Side-chain swaps in a nanobody against acetolactate synthase 2 small subunit

The target was the acetolactate synthase 2 small subunit from Gammaproteobacteria.

Target sequence: MEEYQLTLKANKRPETLERILRVIRHRGFEVKCLNVESTDSAFNLNFTLASKRPLSLLSHQLEKLFDIIEIN

Starting nanobody, numbered sequentially along the chain: QVQLVESGGGLVQAGGSLRLSCAASGSISSRNIMGWYRQAPGKERELVAAISSDGSSDYADSVKGRFTISRDNAKNTVYLQMNSLKPEDTAVYYCNFRLFVSRGDYTRTYLYWGKGTPVTVSS

This is the structural model for those sequences.
């Protein structure tokens, strides 16, 4: 079981946060902590995640989402 | 390194059309997304449309049905056809290129922006 820090910047649309969380769940990652900072047009998201799987599996799926601006 | 050159902006009457072009130069071998953002005075830059290197696309709700994004992978060029333009479409339009590079267990994003091309829609 590994613990990861993941920072995302994303476009702010009504479904954006829900869609990100769905991808995280479907890829077998547990959200331990989430901080959300919101502007008029963007979310800044800081996740603490836990999984037996490598983070790259999640990152590859997140990059397919058009609303994702940055992954770190 | 990627460089972006935008063209096609200008002044147009409401209900009119414009076609924006953005040519990307440089070595482009990774999965990428090209798109258009816009920024009106006093507002934050917002997504208009994006298209992946595999051809899939998405649009902001405010432009869906009026704007069409397309790309020519051979020319590394993205196009935005803007129809039925409204005064609220007035903004500086920026070309955007997002490159995702995986190294081991992490992915890094490289973002490139054009200088912007102004679009003014008069009523």
């Amino acid at each position: 079981m590994e613990e990861y820090q993941l920072t995302l910047k994303a476009n702010k649309r009504p479904e954006t946060l829900e869609r990100i969380l769905r991808v995280i769940r479907h890829r077998g990652f547990e959200v331990k902590c989430l901080n959300v900072e919101s502007t008029d047009s963007a979310f800044n998201l800081n996740f603490t995640l836990a999984s037996k799987r490598p983070l790259s599996l999640l990152s590859h799926q997140l990059e397919k989402l058009f609303d994702i601006i940055e992954i770190n | 390194q990627v460089q972006l050159v935008e063209s096609g902006g200008g002044l147009v009457q409401a209900g009119g059309s414009l076609r924006l072009s953005c040519a990307a130069s440089g070595s482009i071998s990774s999965r990428n997304i090209m798109g258009w953002y816009r920024q009106a005075p006093g507002k934050e830059r917002e997504l208009v449309a994006a298209i992946s290197s595999d051809g899939s696309s998405d649009y902001a709700d405010s432009v869906k049905g009026r704007f069409t994004i397309s790309r020519d992978n051979a020319k590394n060029t993205v196009y935005l056809q803007m129809n039925s333009l409204k005064p609220e479409d007035t903004a500086v339009y920026y070309c955007n290129f997002r490159l995702f590079v995986s190294r081991g267990d992490y992915t890094r994003t490289y973002l490139y922006w054009g200088k912007g091309t102004p679009v003014t829609v008069s009523s």

Binding was never measured; every structure and outcome here is a computed prediction.

The first variant swapped G to N at position 104 in the binder's CDR3, and predicted affinity stayed about the same. Neither design could be placed reliably on the target, so there were no contacts to compare. The starting design remained the running best.

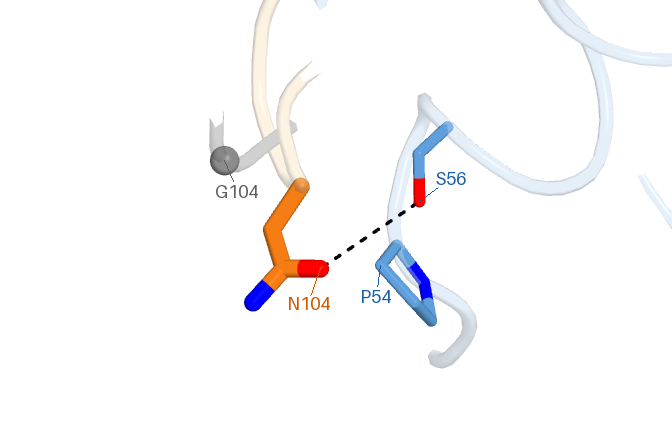
G to N at position 104 near target P54 and S56, with the old binder laid onto the new pose, the old residue gray, the new one orange and the target's residues blue. These views use one predicted model apiece and draw its polar contacts as dashes; only those that persist from model to model count as bonds in the text.

Following the swap of R to S at position 98 in CDR3, predicted binding was reduced. The binder still had no dependable placement, so contacts could not explain the decline. R98 stayed.

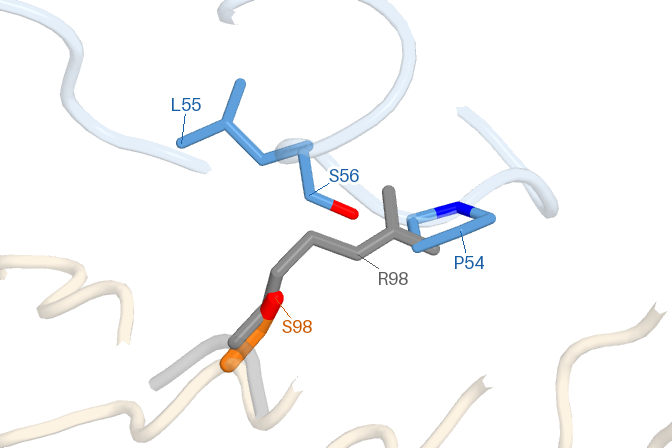
R to S at position 98 near target P54, L55 and S56, with the old binder laid onto the new pose.

The swap of S to R at position 56 in CDR2 was worth a look, because it improved predicted binding. A defined complex emerged, with R56 hydrogen bonding to the backbone of target K64 and resting against K64 and F66. Arginine's reach probably supplied an anchor that serine could not. This variant became the running best.

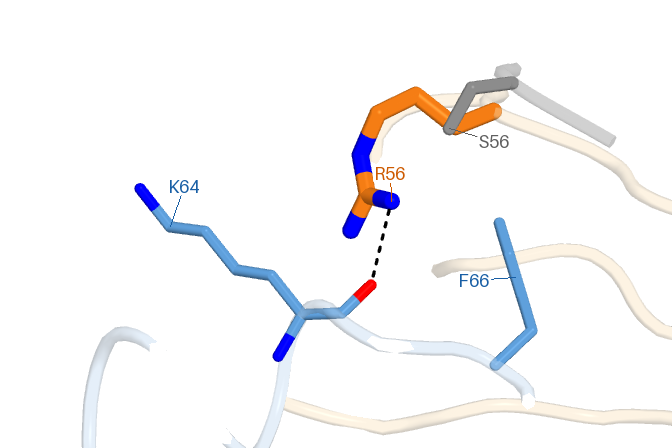
S to R at position 56, with target K64 and F66.

Next came Y to E at position 59 in CDR2, which roughly matched the running best in the predictions. The backbone of Y59 had hydrogen bonded to target R13, whereas E59 made no lasting contact. That bond apparently mattered little, and Y59 was retained.

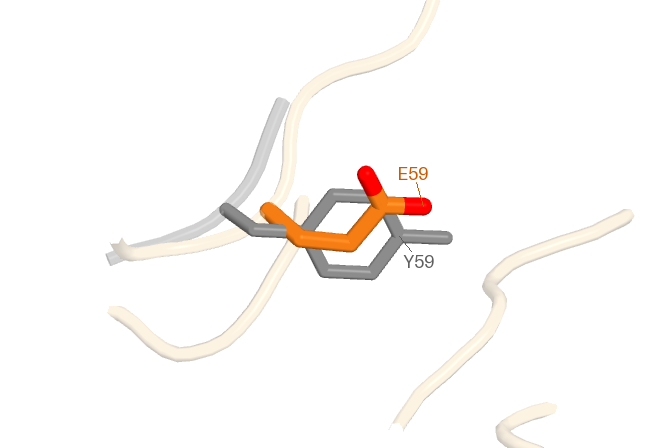
Y to E at position 59, with no target residue close enough to draw.

Relative to the running best, T to V at position 109 in CDR3 made a far poorer predicted binder. T109 had leaned on target E70 and bonded to the backbone of I71 through both its own backbone and its hydroxyl. With valine, similar in shape but lacking the hydroxyl, the complex became uncertain. The hydroxyl seemed important in this design, and T109 stayed.

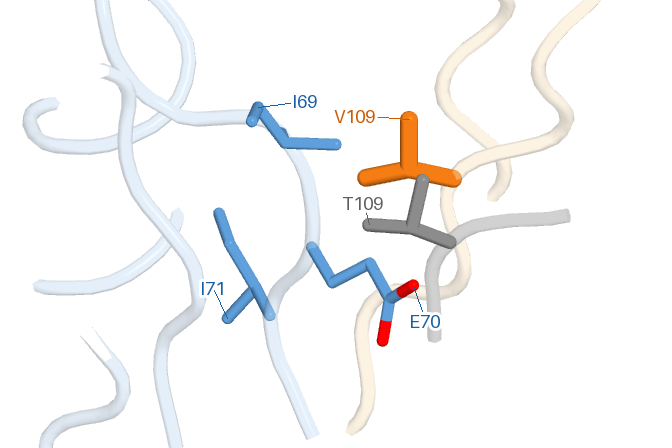
T to V at position 109, with target I69, E70 and I71.

Our calculations indicated that T to A at position 109 disfavored complex formation, though less severely than valine. Again the binder found no reliable placement. Alanine presumably gave up the side-chain bond to target I71 without offering anything in return, and it was set aside.

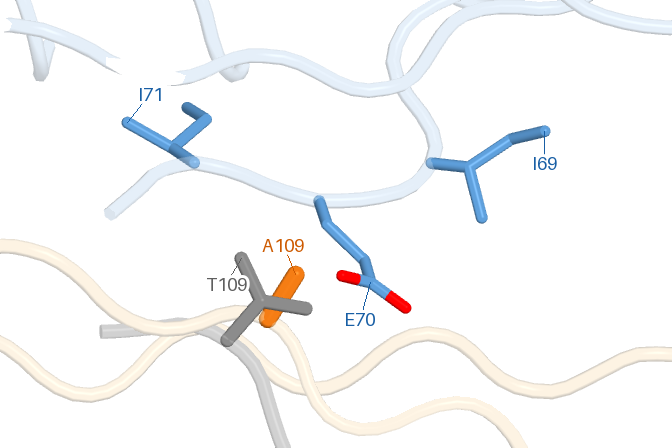
T to A at position 109, with target I69, E70 and I71.

Here is what D to S at position 105 in CDR3 did: it left predicted affinity about unchanged. D105 had lain against target P54 and shared a backbone hydrogen bond with target S56. Serine only grazed target L55 and S56, and binder E44 lost its bond to target S41. These contacts appeared dispensable, and the running best stood.

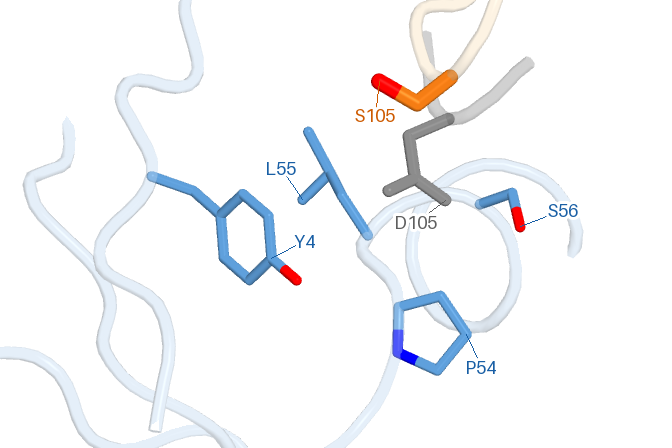
D to S at position 105, with target Y4, P54, L55 and S56.

Following R to K at position 108 in CDR3, modelled binding was essentially unaltered. Both positive side chains merely brushed target I71 and N72, so there was probably little to gain or lose. R108 was kept.

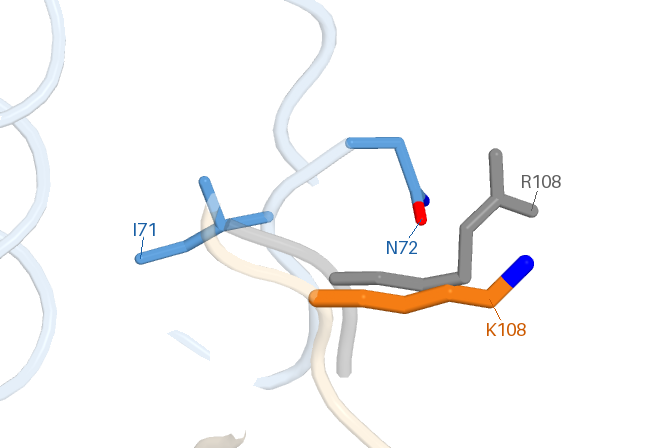
R to K at position 108, with target I71 and N72.

The swap of L to I at position 111 in CDR3 was of interest because it impaired predicted binding. Leucine had sat against target I69 and E70, while isoleucine left the binding mode unresolved. Branching next to the backbone may have fitted poorly here, and the swap was dropped.

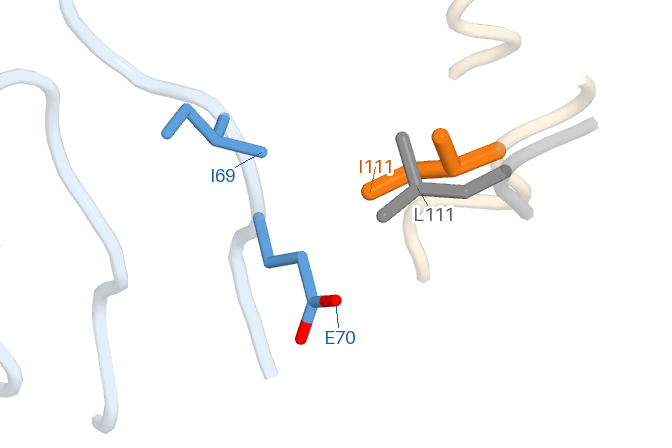
L to I at position 111, with target I69 and E70.

The next swap, F to L at position 100 in CDR3, underperformed the running best in the predictions. The ring had contacted target E63 and I71, and without it no convincing complex formed. Leucine probably could not replace that broad, flat surface, so F100 stayed.

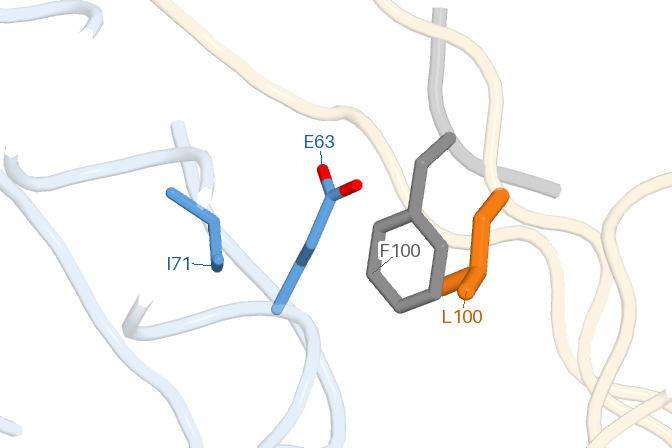
F to L at position 100, with target E63 and I71.

Relative to the running best, L to A at position 111 made a better predicted binder. Alanine kept the contact with target E70 but gave up I69. In the binder's framework, Y37 gained packing and a hydrogen bond with target N11, and E44 traded its bond to target S41 for a salt bridge with K12. Binder T109 lost its side-chain bond to target I71. The smaller residue may have let the nanobody settle differently, and it was carried forward.

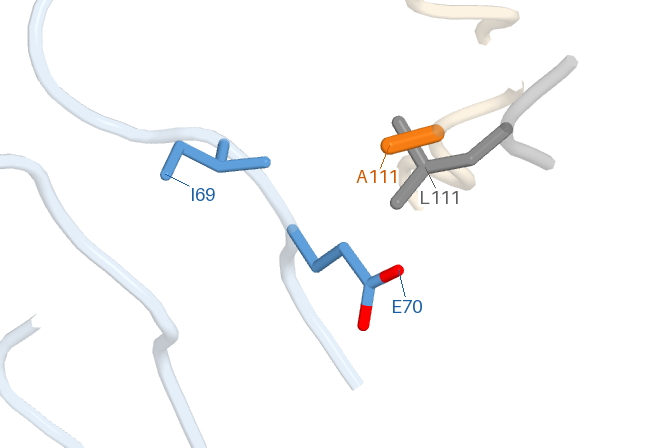
L to A at position 111, with target I69 and E70.

Our calculations indicated that D to E at position 58 in CDR2 strongly disfavored complex formation. Both residues formed a salt bridge with target R13 and touched F66. Glutamate added a bridge to target R19 but also came near the negative D67. Repulsion or a strained fit of the longer chain may have outweighed the gain, and D58 remained.

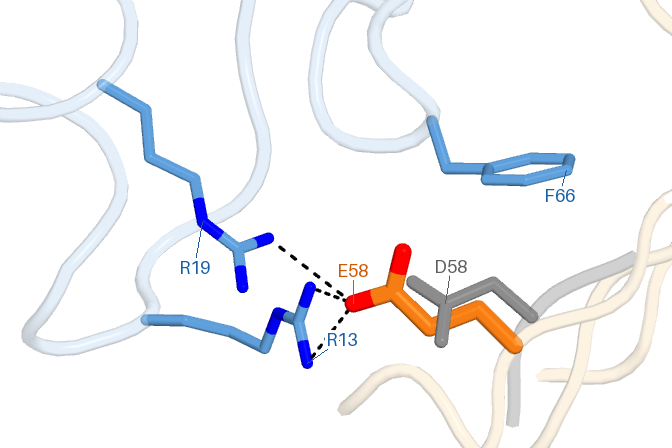
D to E at position 58, with target R13, R19 and F66.

Here is what I to L at position 51 in CDR2 did: it lowered predicted affinity. Either residue only skimmed target F66. Binder E44 gained packing with target K12, and binder T107 a hydrogen bond to target E63, so the contacts did not explain the loss. I51 stayed.

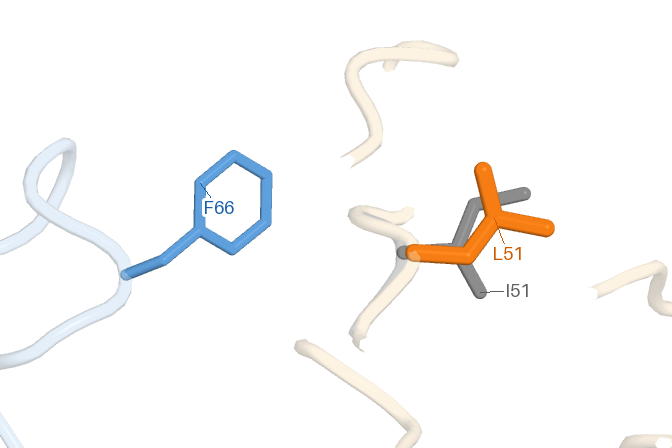
I to L at position 51, with target F66.

Following R to K at position 98, computed binding was reduced. Arginine had bonded to the backbone of target I68 and rested on I69; lysine did both and also reached the F66 backbone. Binder T109 regained its side-chain bond to target I71 but lost its packing there, and binder Y106 lost its packing with target S56 and S59. A less snug CDR3 may have been the cost, and R98 was retained.

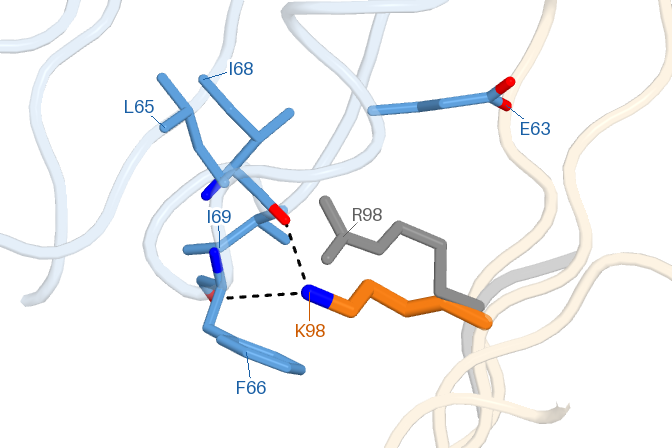
R to K at position 98, with target E63, L65, F66, I68 and I69.

The swap of T to N at position 107 in CDR3 was worth noting, because it greatly improved predicted binding. Threonine had hydrogen bonded to target H60. Asparagine bonded to both H60 and E63, and through its backbone to target S59, while the backbone of binder Y59 gained a bond to target R13. An amide that both donates and accepts hydrogen bonds likely suited this polar patch. This became the running best.

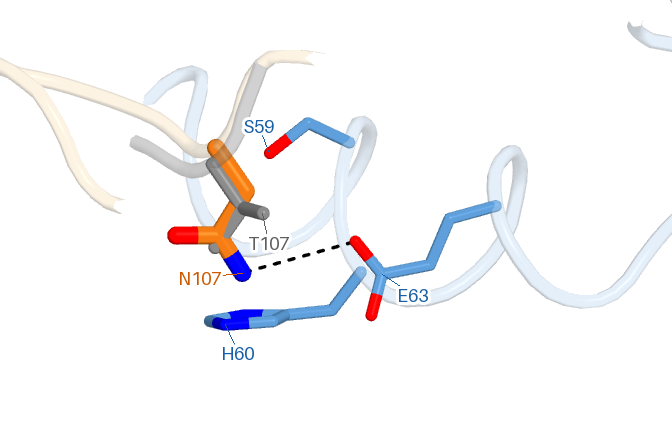
T to N at position 107, with target S59, H60 and E63.

Next came T to M at position 109, which outperformed the running best in the predictions and replaced it. Methionine preserved the backbone pairing with target I71 and extended the packing from E70 and I71 to I68 and I69, although binder N107 lost its bond to target S59. The long, flexible chain probably reached nonpolar surface that valine and alanine could not. Unlike those swaps, it also entered a design where the threonine hydroxyl no longer bonded to the target.

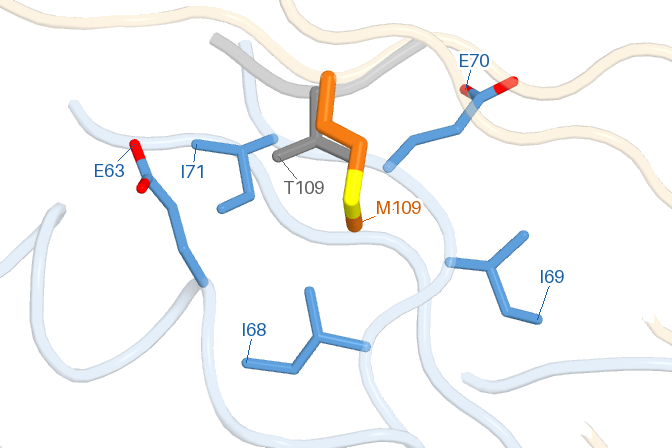
T to M at position 109, with target E63, I68, I69, E70 and I71.

Relative to the running best, D to T at position 58 made a roughly equivalent predicted binder. Threonine stayed against target F66 but lost the salt bridge to R13, suggesting that the charge was not essential. D58 was kept.

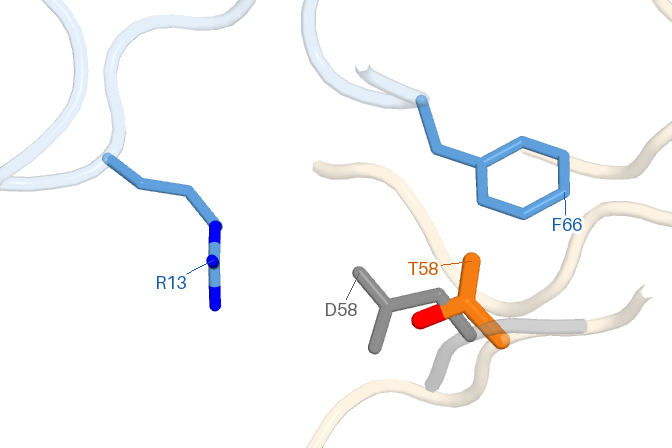
D to T at position 58, with target R13 and F66.

Our calculations indicated that Y to N at position 59 was about neutral toward complex formation. Both residues made only glancing contact with target R13, consistent with the earlier tolerance of glutamate here. The running best was unchanged.

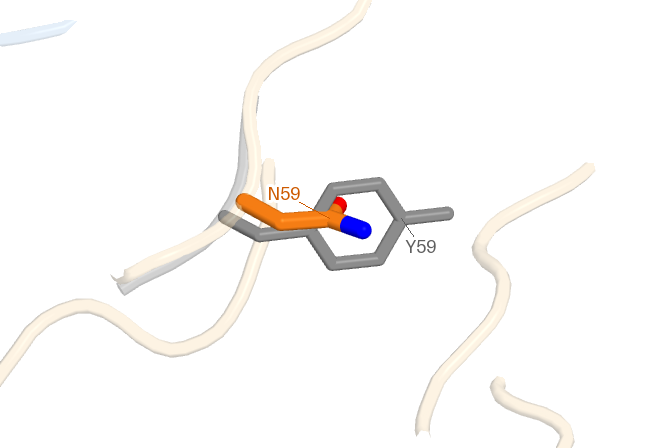
Y to N at position 59, with no target residue close enough to draw.

The best design overall combined S to R at position 56, T to N at position 107, T to M at position 109 and L to A at position 111. It was predicted to bind far better than the start, with a well-defined interface.

Final sequence: QVQLVESGGGLVQAGGSLRLSCAASGSISSRNIMGWYRQAPGKERELVAAISSDGRSDYADSVKGRFTISRDNAKNTVYLQMNSLKPEDTAVYYCNFRLFVSRGDYNRMYAYWGKGTPVTVSS

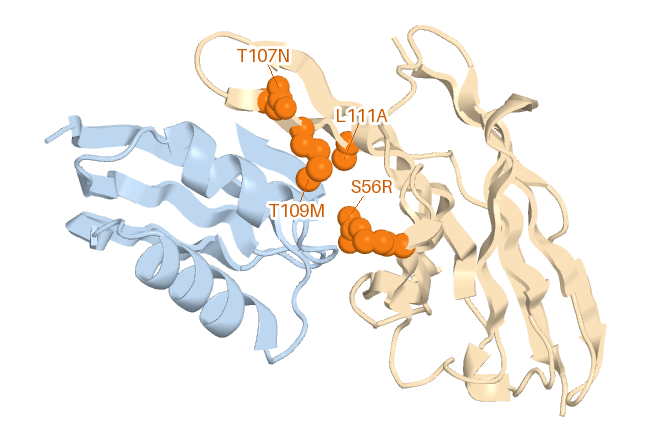
The whole final complex, with the target pale blue, the binder pale orange and the side chains that differ from the start as orange spheres.

Overall, the predictions favored a CDR3 lying along target I68 to N72 and reaching the helix around E63. This called for a long nonpolar side chain at binder position 109, an amide at 107, a small residue at 111, an aromatic ring at 100 and arginine at 98 to bond with the target backbone. In the final model, binder N107 retained its bond to target E63, which also formed a salt bridge with binder R31. Binder Y106, never swapped, lay across target L6, L55, S56, S59 and N72.

The other main patch centered on target F66, surrounded by binder I33, A50, S52, R56 and D58. Here the predictions favored arginine at 56 and a short side chain at 58, charged or not. Binder Y37 and E44 added framework contacts with target N11 and K12, while binder positions 59, 105 and 108 tolerated the swaps tried. The predictions argued most strongly against glutamate at 58 and valine at 109, and also against alanine at 109, isoleucine at 111, leucine at 51 or 100, and serine or lysine at 98.